A nanobody against a DUF3088 family protein

A leucine on one of the target's helices marks this site, lying where the nanobody's first and second CDR loops meet. The target is a DUF3088 family protein from an unclassified Ensifer, possibly a single domain of it. All structures and binding outcomes here were computed, and none was tested by experiment.

Target sequence: MTTQKLFLLTPGFEADGEKQFCPDCMLLEGVLAVFGQETAGLEVVRVPFAKPRKLLVDLVGEEHQSCPALVREVNGRLVAIDDPKQILAVLHEDFGIPTARGMA

Starting nanobody: EVQLVESGGGLVQAGGSLRLSCAASGFTISDYHTTWYRQAPGKEREWVAAIASYGMTFYADSVKGRFTISRDNSKNTVYLQMNSLKPEDTAVYYCNVHTPYYSRREEEYWGQGTQVTVSS

Numbering is sequential along each chain, without an antibody scheme. Each mutant was built on the best design so far, called the template, and compared with it.

1. The first mutant put tyrosine in place of the binder's His33 (CDR1) and phenylalanine in place of Tyr101 (CDR3). His33 had hydrogen-bonded to the backbone of target Asp58 and rested on Leu59, while Tyr101 grazed target Gly61. The pair hurt predicted binding badly. No reliable pose emerged, so neither mutation could be singled out.

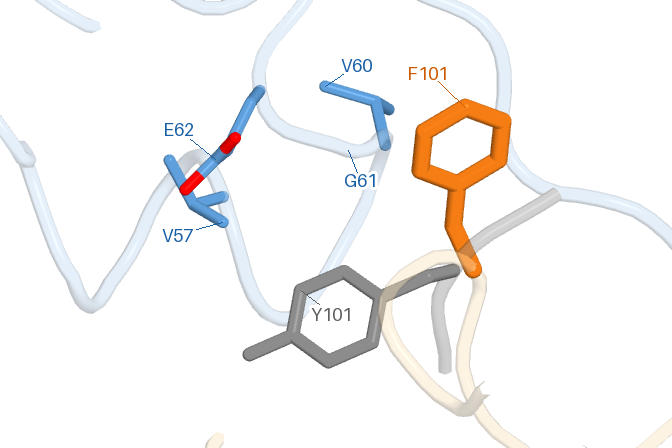
Phenylalanine in place of Tyr101 near target Val57, Val60, Gly61 and Glu62, with the old side chain gray, the new one orange and target residues blue. Each close-up shows one of several predicted models, with close polar atoms joined by dashes; the text counts only contacts that most of the models share.

2. Aspartate went in place of Ala52 (CDR2), which had brushed target Asp58 and Leu59, and arginine in place of Tyr101, at the edge of target Gly61. Under these mutations, predicted affinity fell steeply. The binder could not be placed with confidence; repulsion between the new aspartate and target Asp58 was one possible cause.

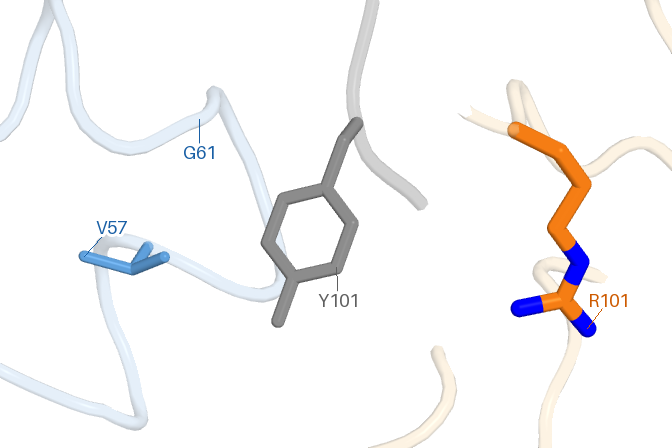
Arginine in place of Tyr101, overlaid on the template's pose, near target Val57 and Gly61.

3. Phenylalanine went in place of Tyr54 (CDR2), which had lain against target Lys54, Leu55 and Asp58 and hydrogen-bonded to Asp58 through its own backbone. Predicted binding stayed about level, and the template was unchanged. Phenylalanine kept all these contacts, suggesting that the hydroxyl was dispensable.

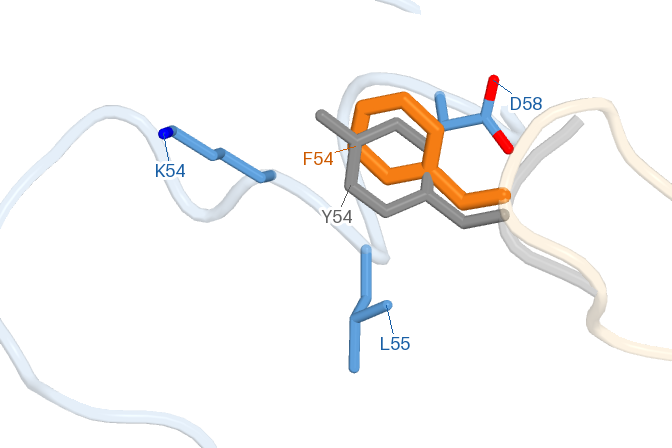
Phenylalanine in place of Tyr54, beside target Lys54, Leu55 and Asp58.

4. Asparagine went in place of both Tyr59 (CDR2), whose backbone had paired with target Thr3, and Tyr102 (CDR3), which had leaned on target Val60. This was likely a major setback. No dependable pose remained. Asparagine could in principle keep the backbone bonds, so the missing rings may have mattered.

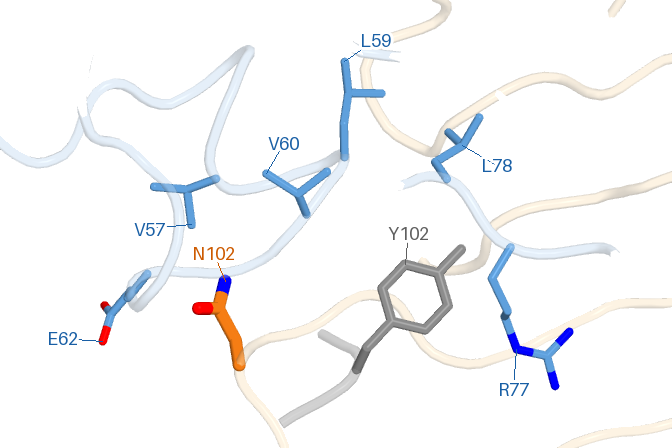
Asparagine in place of Tyr102, overlaid on the template's pose, with target Val57, Leu59, Val60 and Glu62.

5. This mutant carried aspartate in place of Tyr54, the ring covering target Lys54, Leu55 and Asp58. Relative to the template, predicted binding deteriorated sharply, and the pose became uncertain. Since phenylalanine had been tolerated, the likely causes were lost nonpolar surface and a negative charge beside target Asp58.

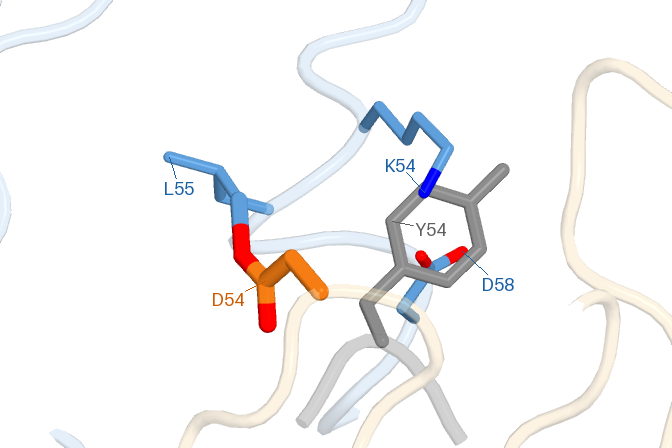
Aspartate in place of Tyr54, with target Lys54, Leu55 and Asp58.

6. Glutamate went in place of Phe58 (CDR2) and histidine in place of Pro100 (CDR3). Phe58 had nestled among target Thr3, Lys5, Leu59, Val71 and Leu78, while Pro100 skimmed target Asp58. The mutations did heavy damage to modelled binding, leaving no credible pose. Burying a carboxylate in that largely nonpolar patch would be costly, although the histidine may have contributed.

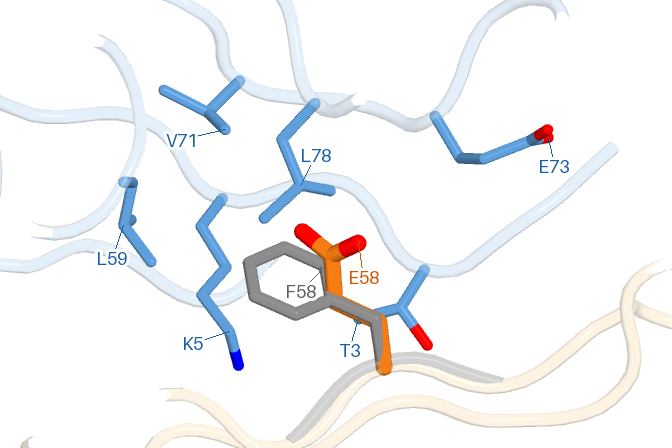
Glutamate in place of Phe58, overlaid on the template's pose, among target Thr3, Lys5, Leu59, Val71 and Leu78.

7. In CDR3, tyrosine went in place of His98 and alanine in place of Pro100, which had only grazed target Arg77 and Asp58, respectively. Predicted affinity rose, and this mutant became the template. Tyr98 lay against target Arg77 and hydrogen-bonded to the backbone of Leu78, while Ala100 still just brushed Asp58. Tyrosine's longer reach plausibly helped, but the mutations were not tested apart.

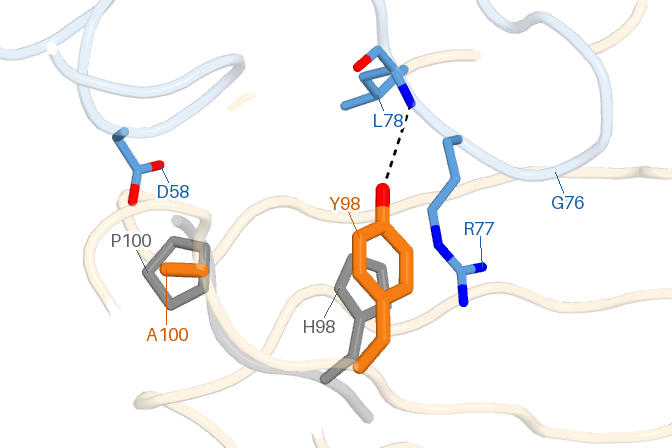
Tyrosine in place of His98 and alanine in place of Pro100, with target Asp58, Gly76, Arg77 and Leu78.

8. Isoleucine went in place of His33, which in this template had touched target Asp58 and hydrogen-bonded to its backbone. The predicted direction of binding was upward, and the mutation was carried forward. Ile33 gave up the hydrogen bond but settled against target Leu59 and Leu78, and the binder's framework Tyr37 and Trp47 closed onto target Gly76. An aliphatic side chain apparently suited the leucines better than a polar ring did.

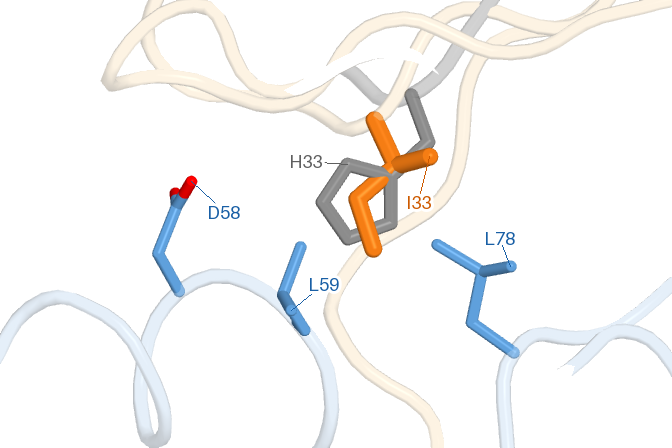
Isoleucine in place of His33, with target Asp58, Leu59 and Leu78.

9. Aspartate in place of Ala52, next to target Asp58 and Leu59, was now tried alone. It was likely a severe setback. The binder still docked, with Asp52 only grazing target Leu55 and Leu59. A partnerless charge near leucines and an acidic residue probably explained the loss, and may have contributed in mutant 2.

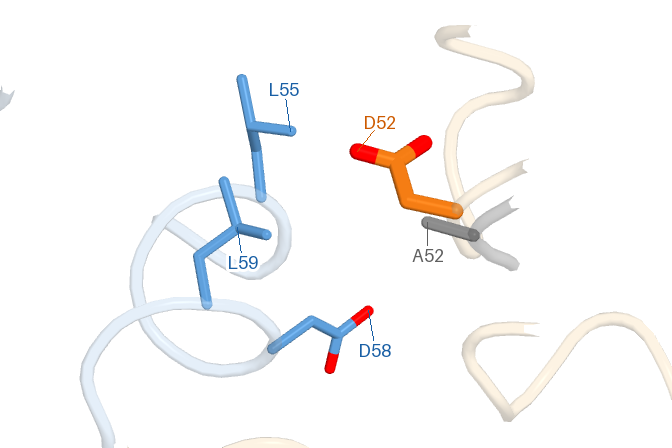
Aspartate in place of Ala52, near target Leu55, Asp58 and Leu59.

10. Tryptophan went in place of Ala52, at the same spot on the target helix, and valine in place of Thr57 (CDR2), whose backbone had bonded to target Lys5. Against the template, computed binding deteriorated greatly, with no trustworthy pose. Valine can make the same backbone bond, so crowding by tryptophan seemed the likelier, though unproven, cause.

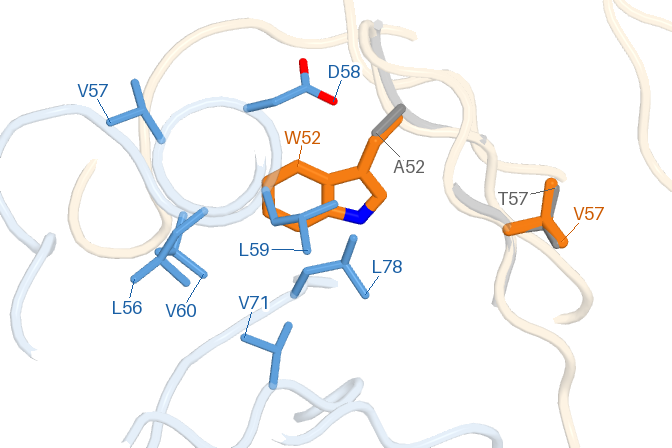
Tryptophan in place of Ala52 and valine in place of Thr57, overlaid on the template's pose, with target Asp58, Leu59, Val71 and Leu78.

11. Valine went in place of Tyr98, which had engaged target Arg77 and Leu78, and tryptophan in place of Tyr101, then without a steady partner. The pair hurt predicted binding. Trp101 gained contact with target Leu59, Val60 and Gly61, but Val98 scarcely reached Arg77 and lost the bond to Leu78. The binder's Ala100 also left target Val60. These losses may have outweighed the gain.

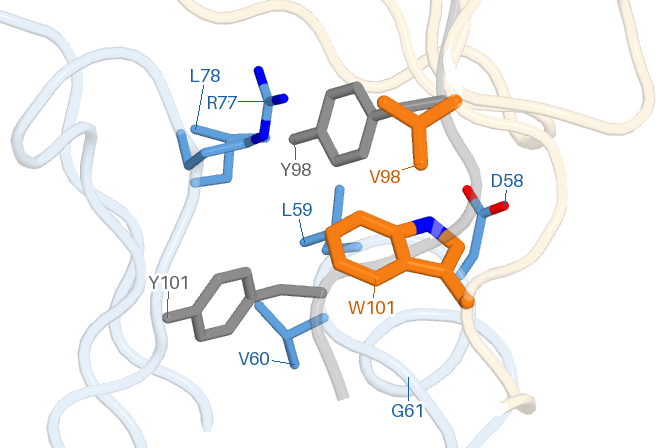
Valine in place of Tyr98 and tryptophan in place of Tyr101, with the old binder overlaid on the new pose, near target Leu59, Val60, Gly61, Arg77 and Leu78.

12. Glutamate went in place of Ile33 and tyrosine in place of Phe58; both old residues had touched target Leu59 and Leu78. Expected affinity dropped far below the template's, and no pose was convincing. Each mutation brought a polar group to the nonpolar center, so either could have been responsible.

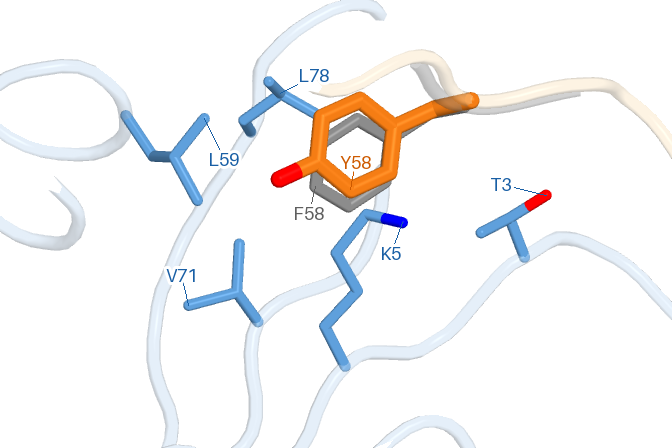
Tyrosine in place of Phe58, overlaid on the template's pose, among target Thr3, Lys5, Leu59, Val71 and Leu78.

13. Asparagine went in place of Phe58, in the patch around target Val71, and leucine in place of Tyr101, which had no stable contact. Predicted binding went steeply downward, and the binder found no settled position. A small amide would probably fill that patch poorly, though the leucine's share was unknown.

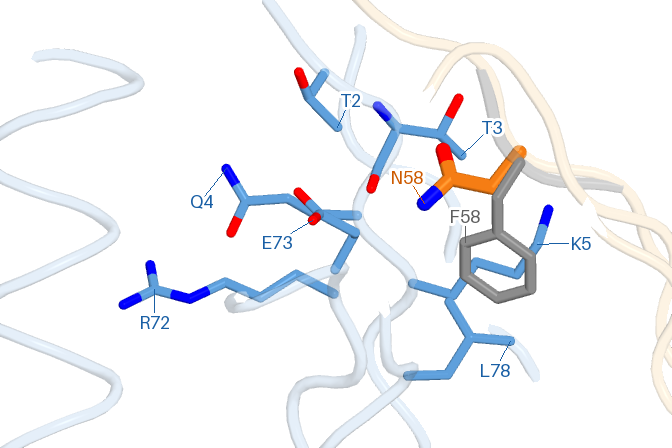
Asparagine in place of Phe58, overlaid on the template's pose, near target Thr3, Lys5, Glu73 and Leu78.

14. Glycine went in place of Ala52, still brushing target Asp58 and Leu59, and serine in place of Thr99 (CDR3), which had no regular partner. This was likely an improvement, and it became the template. Neither position gained contacts, although the backbone of binder Tyr102 now bonded to target Glu62. The contacts did not clearly explain the result; smaller residues may have let the loops settle.

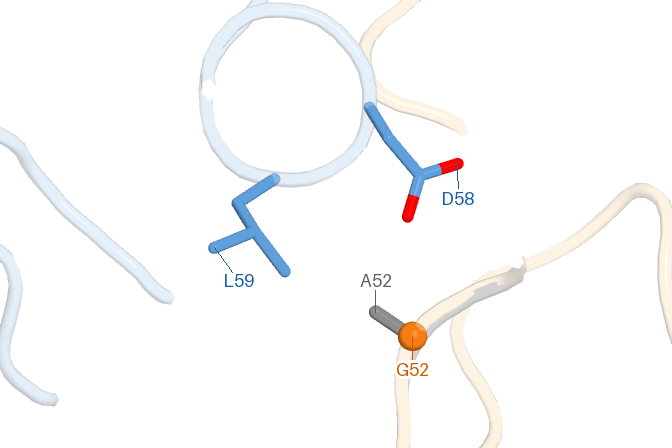
Glycine in place of Ala52, beside target Asp58 and Leu59.

15. Aspartate went in place of Ile33, which had rested on target Leu59 and Leu78, and tryptophan in place of Tyr102, with its backbone bond to target Glu62. Predicted binding deteriorated drastically, and no firm pose was found. As in mutant 12, an acid facing the leucines was suspect, but the tryptophan could not be cleared.

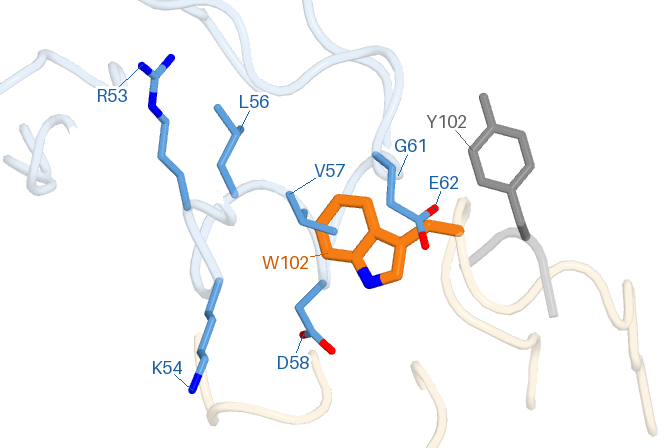
Tryptophan in place of Tyr102, overlaid on the template's pose, near target Val57, Asp58, Gly61 and Glu62.

16. Tyrosine went in place of Phe58, in the nonpolar patch, and arginine in place of Tyr101, which by then lay against target Val57, Asp58 and Glu62. The pair greatly weakened modelled binding. Tyr58 kept most of its contacts but lost target Thr3, Arg101 merely grazed target Gly61, and binder Ile33 parted from target Leu78. A poorly accommodated hydroxyl, the missing CDR3 ring, or both could account for this.

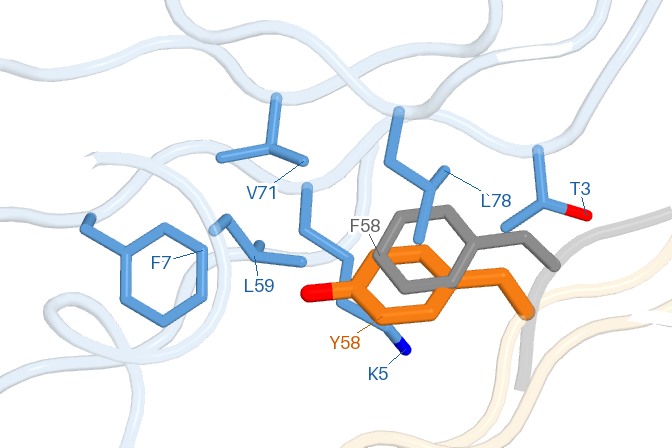
Tyrosine in place of Phe58, among target Thr3, Lys5, Phe7, Leu59, Val71 and Leu78.

Mutant 14 was the best overall, with a confidently modelled interface and far better predicted binding than the start. It carried Ile33, Gly52, Tyr98, Ser99 and Ala100.

Final nanobody: EVQLVESGGGLVQAGGSLRLSCAASGFTISDYITTWYRQAPGKEREWVAAIGSYGMTFYADSVKGRFTISRDNSKNTVYLQMNSLKPEDTAVYYCNVYSAYYSRREEEYWGQGTQVTVSS

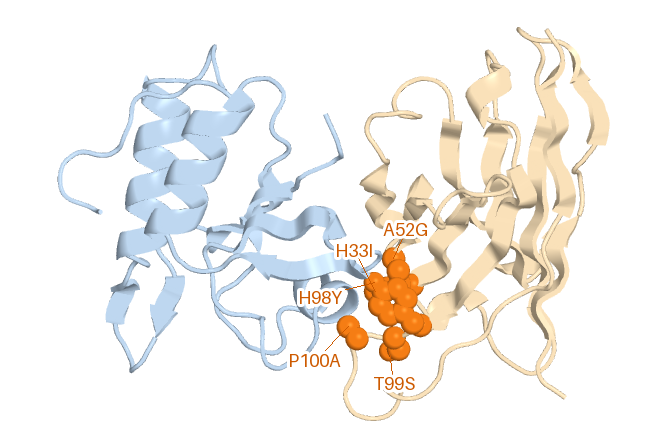
The final complex, with the target pale blue, the binder pale orange and the side chains that differ from the start as orange spheres.

The predictions favored nonpolar cover for target Leu59, Val71 and Leu78, supplied by isoleucine at binder position 33 and phenylalanine at 58. They favored an aromatic ring at binder position 54, over target Leu55, and a very small residue at 52. Tyrosine at 98, able to reach target Arg77 and the backbone of Leu78, was preferred to histidine or valine, though only in paired mutations.

Other contacts of the final model were never tested alone. Binder Met56 sat against target Phe7 and Val45, the CDR2 backbone bonded to target Thr3 and Lys5, and binder Arg105 and Glu108 formed salt bridges with target Glu63 and Arg77, respectively.

The predictions argued most clearly against aspartate at binder positions 52 and 54. With less certainty, since each came with a second mutation, they also disfavored acids at 33, bulk at 52 and any polar replacement of Phe58, even tyrosine.